The starting design is a nanobody that sits against a strand and a helix of its target, the bacterial UPF0250 protein HMPREF9439_02806.

Starting nanobody: QWQLVESGGGLVQAGGSLRLSCTASGFTFSDYLFGWYRQTAGNEREWVAFIASIGDTLYADSVKGRFTISRDNAKNTVYLQMNSLKPEDTAVYYCAASKGGLAVTYSSDYDYWGQGTPVTVSS

Target: MAEQDKKDLPEELPAPLLQFPCEFPMKVVGQRTDDFAQQIVAIIEKHAPDFNASEVEMKVSGKGNYLSLGFLVNATSQDMLDDLYRSLTAHPLVKFVL

A model of the two together, with the target as the first chain:
């Protein structure tokens, strides 16, 4: 909206607003299957075609039953991030996304 | 009927500690993921902490090292141990629950909410 400059805004915002484009850190946790990481990367690439899959940090958690995928995405807008979160959480093996 | 009931809030001096409890009923508790949120007057709810059904935990940067979330599946209860409290921790604290498939900081992804327990930290 076009009113971010109003004088009635708080003197200091609770947290800095995102400045787009930016490198945005994310983590996806889901069931450990052979294809999980590939499926998550495919989702990310649909939203961020310039995504560098080689830099995904993969860790096992939950006594070996879960994978945690940490990555950076080049976020171009809040709408793009919201769409990516929705696509990731819609995957049946995803437990949660940070 | 599904219910989440928070308790343990109150008035405490800065530097003090409180332990919040969130008791769930009407759930298969062990399958659910839980979050704590807090809200000050005139502001949106702020995510504080998260605990997965498998025990993994996450914390907002503002509380990391001071707050500890835990769960007791036998008692259907989630806890938030709050240490080294600061006046900026003053808020109404809410417990929330989800079956999974959530973005943990998006409050809209939680299915059930408690009524809240007020915490006041005096300077």

Numbering is sequential along each chain, with no antibody scheme. The binder's CDR3 makes backbone hydrogen bonds to target strand residues Lys95 and Val97, and reaches Asp82, Tyr85 and Arg86 on the target helix. CDR2 covers the target's Tyr66, Phe96 and Leu98. All structures and binding effects are computed, not measured, and may be mistaken.

The first mutant changes binder glycine 101, which makes a backbone hydrogen bond from CDR3 to target Lys95, to proline. With the starting design as the baseline, this raises predicted affinity. The pose shifts, and packing against Lys95 replaces the hydrogen bond. Proline's ring may also stiffen the loop in a useful shape. This mutant becomes the baseline.

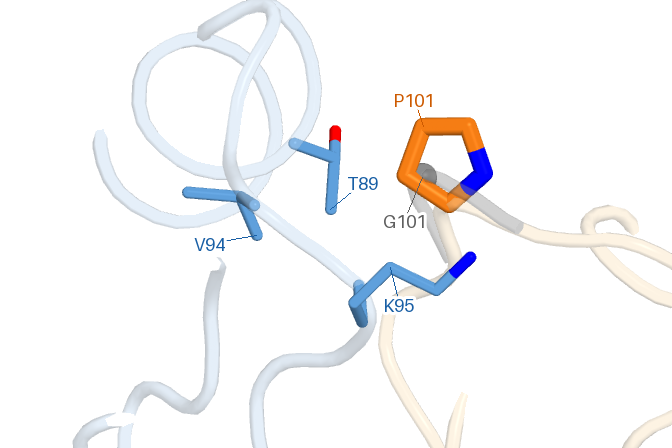
Glycine 101 (old, gray) to proline (new, orange), with target Thr89, Val94 and Lys95 in blue. These views use one predicted model apiece and draw its polar contacts as dashes; the description keeps to bonds found in a majority of the models.

CDR3 tyrosine 106, which hydrogen-bonds to target Asp82 and lies against both Asp82 and Tyr85, goes to valine. If this substitution is made, the binder is predicted to bind worse. The pose moves and Val106 finds no lasting contact, probably being too short to reach the helix. Tyrosine stays.

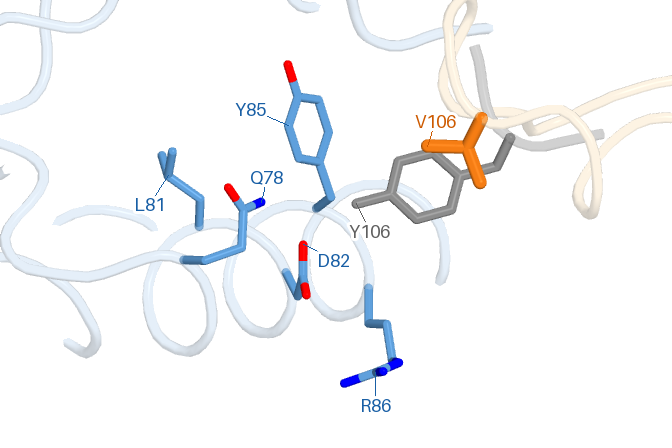
Tyrosine 106 to valine, with target Asp82, Tyr85 and Arg86.

Serine 53 to aspartate in CDR2 comes with leucine 102 to valine in CDR3. Ser53 has no stable contact, while Leu102 touches target Phe96 and bonds to the backbone of Lys95 and Val97. The pair is predicted to be favorable. Asp53 forms a salt bridge with target Lys95, and Val102 keeps the backbone bonds but leaves Phe96. The charge pair is a plausible cause, though this mutant cannot separate the substitutions. Both enter the baseline.

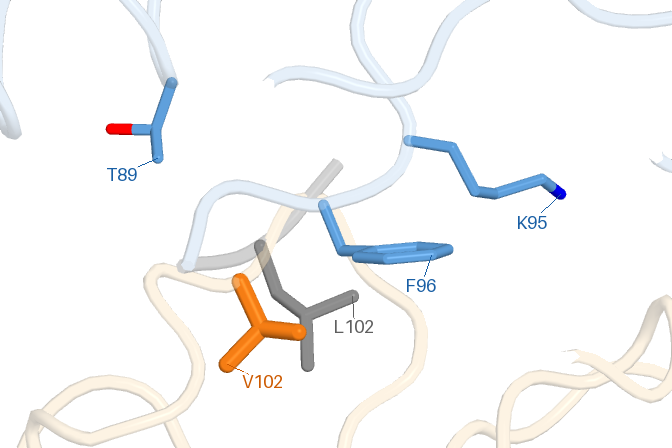
Leucine 102 to valine, with target Thr89, Lys95 and Phe96.

CDR3 serine 108, which has no regular partner on the target, becomes glycine. The model expects binding to fall. Gly108 has no partner either, so contacts do not explain the loss; a looser loop might. The baseline stands.

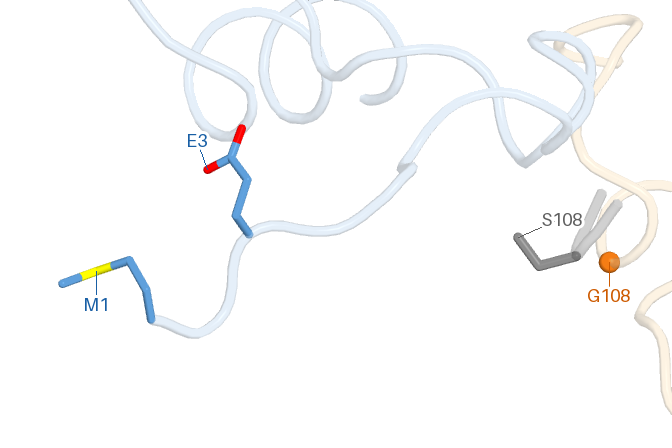
Serine 108 to glycine, with target Met1 and Glu3.

Leucine 33 to asparagine in CDR1 is paired with threonine 105 to tyrosine in CDR3. Leu33 rests on target Phe96, and Thr105 grazes target Leu98. The computed result is much weaker binding. Asn33 only brushes target Lys95, while Tyr105 reaches target Pro14, Tyr85 and Leu98. The pose shifts, and binder Ala52 and Asp56 leave target Phe96 for Tyr66 and Asn65, respectively. Uncovering Phe96 may outweigh the new packing, but neither substitution can be blamed alone. Both are dropped.

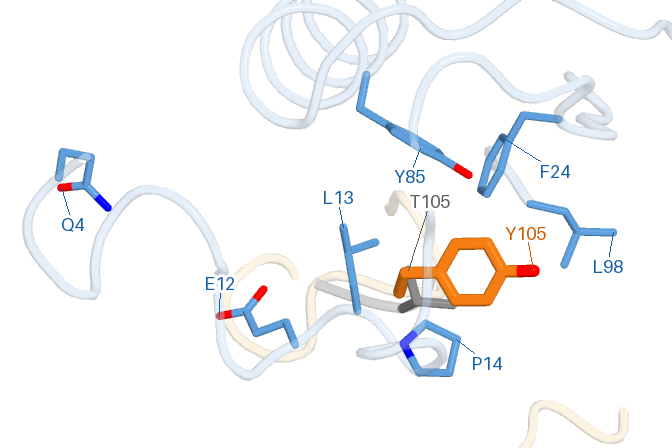
Threonine 105 to tyrosine, with target Pro14, Tyr85 and Leu98.

Aspartate 109 to tryptophan alters the CDR3 residue that forms a salt bridge with target Arg86. Against the baseline, it sharply lowers predicted affinity. The mutant cannot be placed reliably on the target. A bulky, neutral ring presumably cannot stand in for the charge pair, and aspartate is retained.

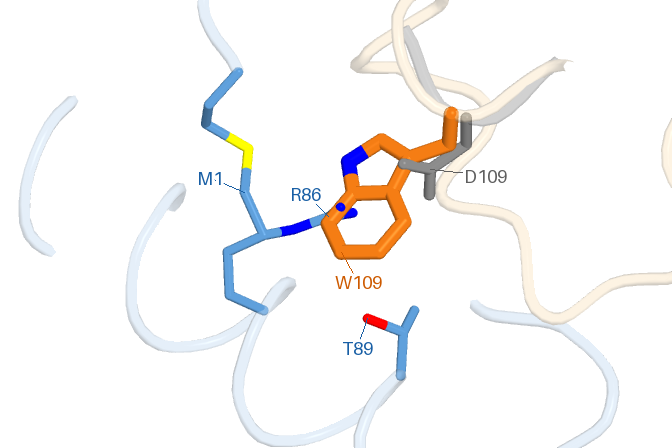
Aspartate 109 to tryptophan, overlaid on the baseline pose, with target Arg86 and Thr89.

Phenylalanine 50 to asparagine in CDR2 accompanies valine 104 to isoleucine in CDR3. Phe50 contacts target Phe96; Val104 lies along target Phe96, Val97 and Leu98, with a backbone bond to Val97. With both made, the binder is expected to bind far worse. Asn50 still touches Phe96, and Ile104 keeps its backbone bond but packs only against Leu98. The pose shifts, CDR2 gains contacts with target Asn65 and Tyr66, and binder Asp56 leaves Phe96. Either substitution could be thinning the nonpolar cover of that ring, and neither is kept.

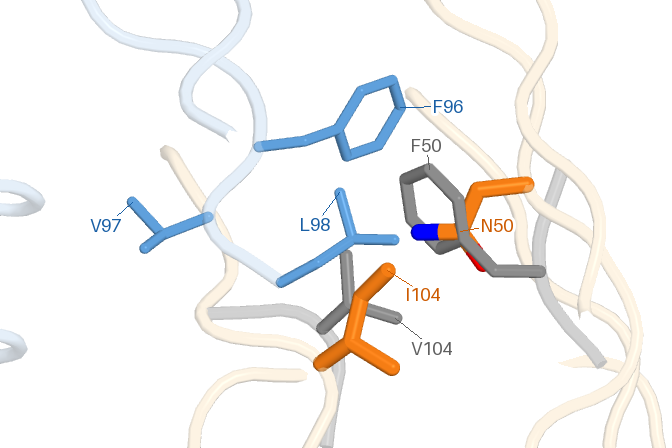
Valine 104 to isoleucine and phenylalanine 50 to asparagine, with target Phe96, Val97 and Leu98.

Binder tyrosine 106, the partner of target Asp82 and Tyr85, now goes to glycine. The prediction is strongly unfavorable. No dependable pose emerges. Together with the valine mutant, this suggests that the helix needs tyrosine's reach, ring or hydroxyl. The baseline is unchanged.

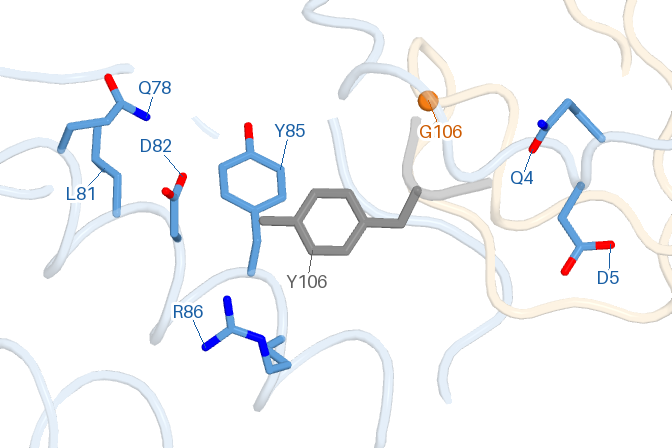
Tyrosine 106 to glycine, with target Leu81, Asp82 and Tyr85.

Binder proline 101, which in the baseline rests against target Thr89 and Lys95, becomes glutamate. Binding is expected to fall steeply. The mutant's position on the target is uncertain. Although glutamate could in principle pair with lysine, proline's compact, rigid ring seems to matter more, and it stays.

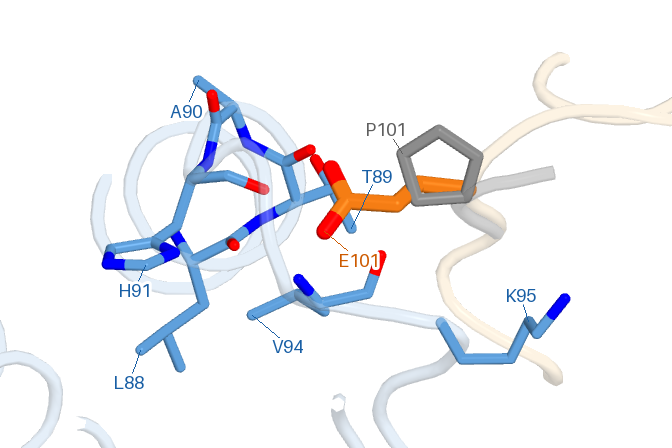
Proline 101 to glutamate, overlaid on the baseline pose, with target Thr89, Val94 and Lys95.

The next mutant combines aspartate 53 to threonine with proline 101 to glycine. Both original binder residues meet target Lys95, Asp53 by a salt bridge and Pro101 by packing that extends to target Thr89. Computed binding is much weaker. Thr53 makes no persistent contact, while Gly101 recovers its backbone bond to Lys95. Binder Leu33 and Asp56 also lose target Phe96, and framework Trp47 loses target Leu98. The grip around Lys95 may therefore help seat the wider interface. Neither substitution is carried forward.

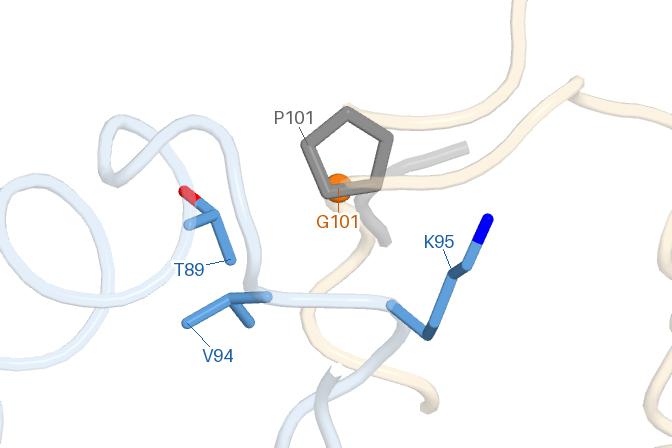
Proline 101 to glycine, with target Thr89, Val94 and Lys95.

Alanine 52 to glycine and aspartate 56 to histidine change two CDR2 residues that touch target Phe96. Relative to the baseline, they lower modelled affinity. Gly52 loses its contact, while His56 meets target Val29, Tyr66 and Phe96 and hydrogen-bonds to Ser61. Those added contacts apparently do not repay the loss of alanine's methyl group, aspartate's charge, or both. The pair is set aside.

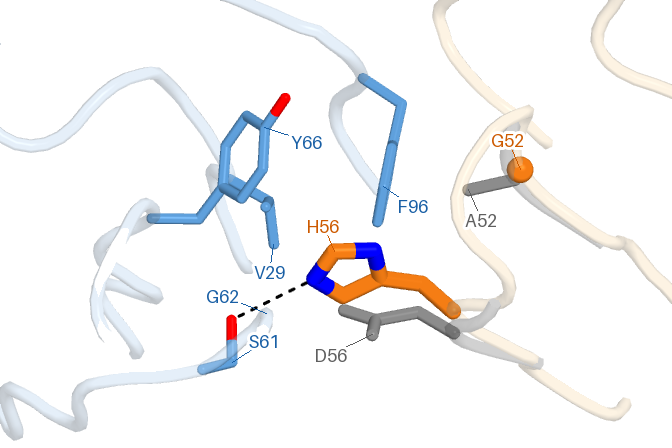
Aspartate 56 to histidine and alanine 52 to glycine, with target Val29, Ser61, Tyr66 and Phe96.

Binder serine 108, still without a consistent target contact, goes to threonine. With this substitution, the binder is predicted to bind better. Thr108 gains no such contact, so the cause is unclear. A branched side chain may restrain CDR3, which would also fit the loss with flexible glycine. Thr108 joins the baseline.

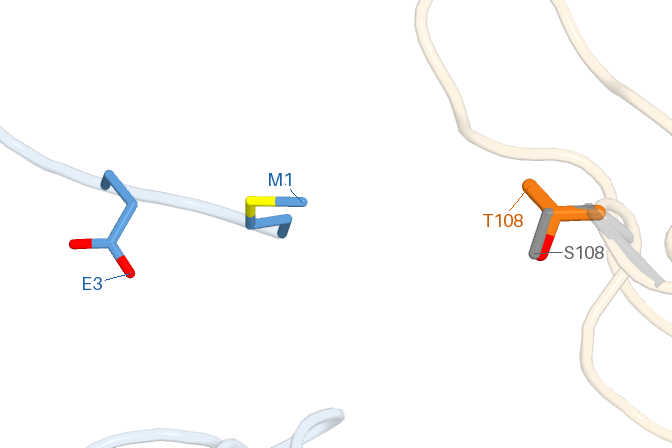
Serine 108 to threonine, with target Met1 and Glu3.

Aspartate 56 to leucine comes with leucine 58 to threonine, both in CDR2. In this baseline Asp56 hydrogen-bonds to target Ser61 and touches Phe96, while Leu58 spans target Phe96 and Leu98. The predicted effect is unfavorable. Leu56 touches the same residues without the hydrogen bond, and Thr58 retains only Leu98. Either loss could contribute, and the baseline stands.

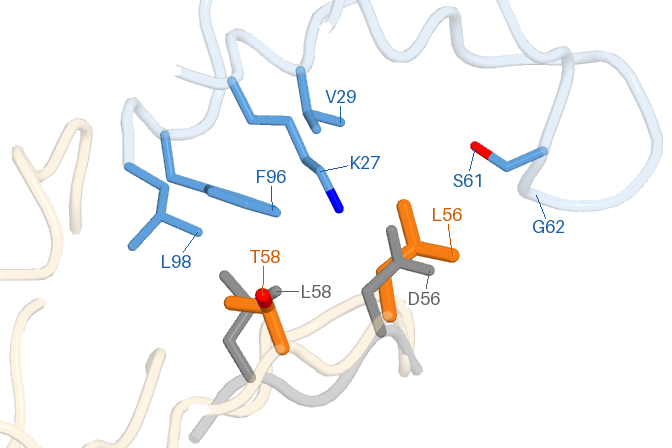
Aspartate 56 to leucine and leucine 58 to threonine, with target Ser61, Phe96 and Leu98.

Binder leucine 58, lying across target Phe96 and Leu98, is next changed alone, to glycine. The model expects binding to hold about level. Gly58 just skims Leu98, but binder Ile54 picks up target Lys95 and binder Val102 picks up target Phe96, perhaps in compensation. This tolerance hints that position 56 mattered in the preceding pair, though threonine and glycine need not behave alike. Leucine remains in the baseline.

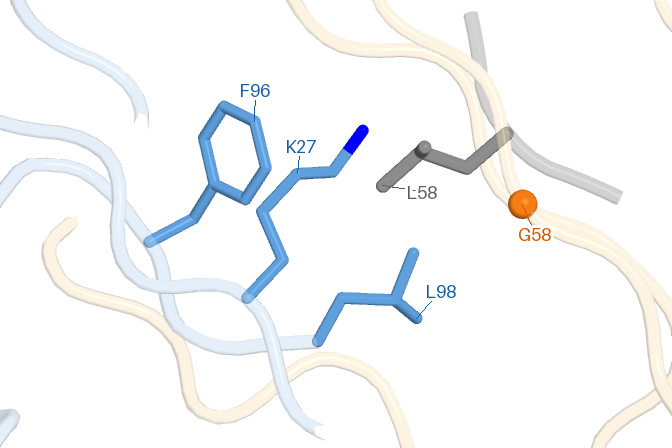
Leucine 58 to glycine, with target Lys27, Phe96 and Leu98.

Valine 104 to phenylalanine enlarges the CDR3 side chain that sits on target Phe96, Val97 and Leu98. The computation gives far weaker binding. Phe104 keeps the backbone bond to Val97 but packs only against Leu98, and in the shifted pose binder Leu58 loses target Phe96. Isoleucine narrows the contacts in the same way, suggesting a space sized for valine, which is kept.

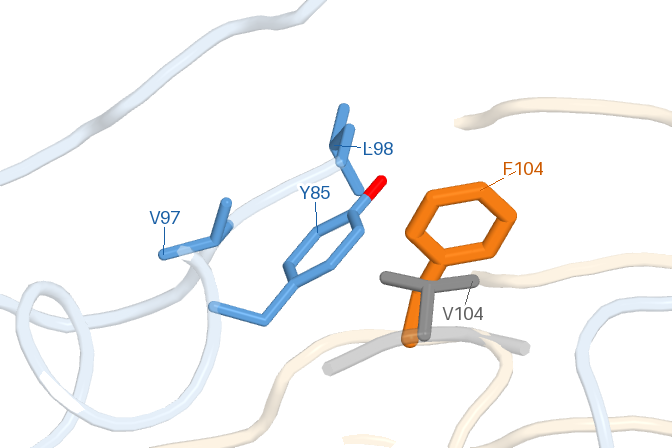
Valine 104 to phenylalanine, with the baseline binder overlaid on the new pose and target Tyr85, Val97 and Leu98.

CDR3 glycine 100, which has no settled contact with the target, becomes aspartate. This takes predicted affinity far below the baseline. There is no trustworthy pose to show why. The loop may need glycine's small size or unusual backbone angles just ahead of Pro101. Glycine stays.

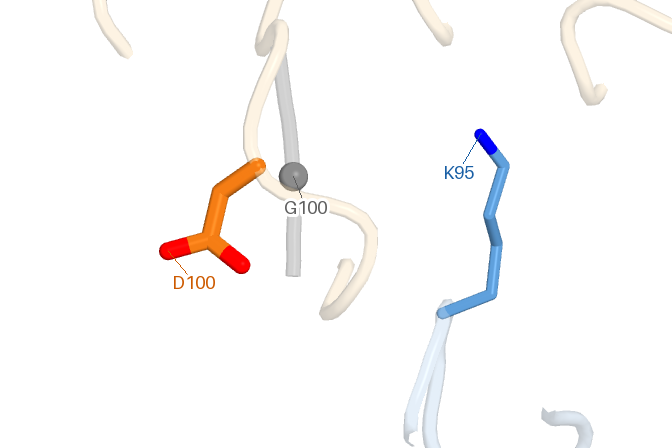
Glycine 100 to aspartate, overlaid on the baseline pose, with target Lys95.

Binder aspartate 109, the salt-bridge partner of target Arg86, goes to glutamate. If this change is made, binding is predicted to be far worse. As with tryptophan, the complex cannot be modelled with confidence. Glutamate keeps the charge and adds only a methylene group, so the site appears to depend on aspartate's exact geometry. The substitution is dropped.

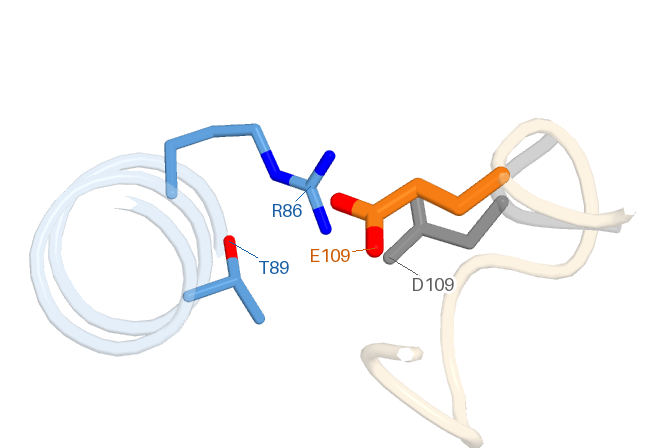
Aspartate 109 to glutamate, overlaid on the baseline pose, with target Arg86 and Thr89.

Binder aspartate 53, paired with target Lys95, returns to serine. The modelled effect is unfavorable. Ser53 holds no target residue, and binder Leu33 and Asp56 slip off target Phe96. This single substitution isolates a benefit of Asp53, probably from both the salt bridge and the nearby packing it supports. Aspartate is retained.

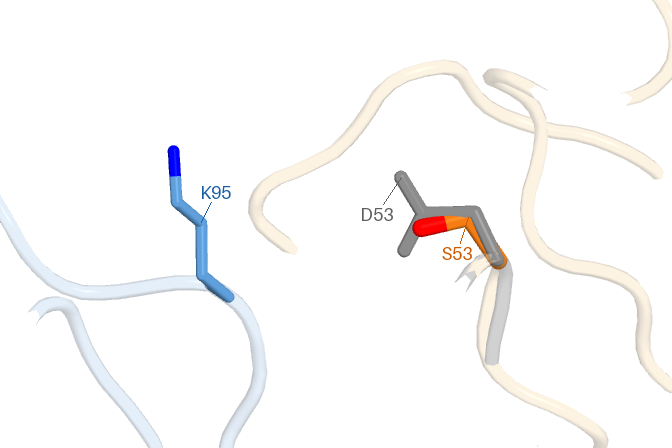
Aspartate 53 to serine, with target Lys95.

CDR3 alanine 103, which sits against target Tyr85, becomes methionine. Binding is expected to drop sharply. Met103 reaches target Tyr85 and Leu98, and binder Pro101 gains target Val94. However, binder Leu33, Val104 and Tyr106 lose their packing against target Phe96, Val97 and Asp82, respectively. The longer side chain likely wedges the surfaces apart, and alanine stays.

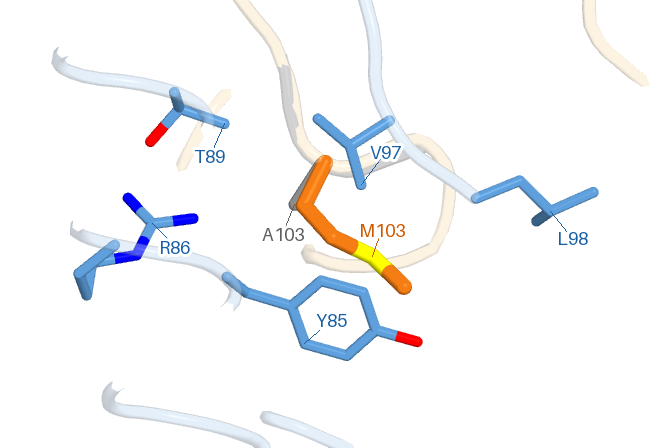
Alanine 103 to methionine, with the baseline binder overlaid on the new pose and target Tyr85, Val97 and Leu98.

The best design overall carries serine 53 to aspartate, glycine 101 to proline, leucine 102 to valine and serine 108 to threonine. It is predicted to bind far better than the start, and its interface is modelled with confidence.

Final nanobody: QWQLVESGGGLVQAGGSLRLSCTASGFTFSDYLFGWYRQTAGNEREWVAFIADIGDTLYADSVKGRFTISRDNAKNTVYLQMNSLKPEDTAVYYCAASKGPVAVTYSTDYDYWGQGTPVTVSS

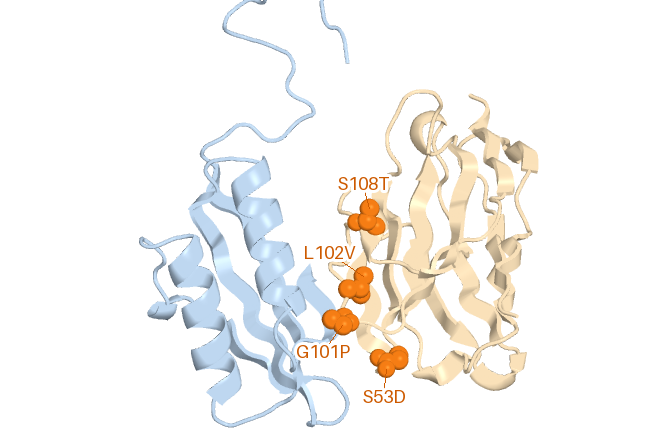
The final complex, with the target in pale blue, the binder in pale orange and side chains that differ from the start as orange spheres.

The predictions favor a binder whose CDR3 pairs with the target strand, using the backbone of Val102 and Val104 to hold target Lys95 and Val97. Small nonpolar side chains suit this stretch, with alanine at 103 against target Tyr85 and valine at 104 against target Phe96 and Leu98. Glycine at 100, proline at 101 and threonine at 108 are preferred, possibly for the shape they give the loop. On the target helix, Asp82 and Tyr85 favor tyrosine at binder position 106, and Arg86 favors aspartate specifically at 109.

Outside CDR3, the predictions favor aspartate at 53 opposite target Lys95, and a mostly nonpolar cover for target Phe96 from binder Leu33, Phe50 and Ala52, with Asp56 alongside bonding to target Ser61. Evidence for those four covering residues comes from paired substitutions, while nearby Leu58 appears dispensable. The changes to avoid are extra bulk at binder positions 103 and 104, a short side chain at 106, acidic residues at 100 or 101, glycine at 108, replacement of either salt-bridging aspartate, and new contacts that come at the cost of uncovering target Phe96.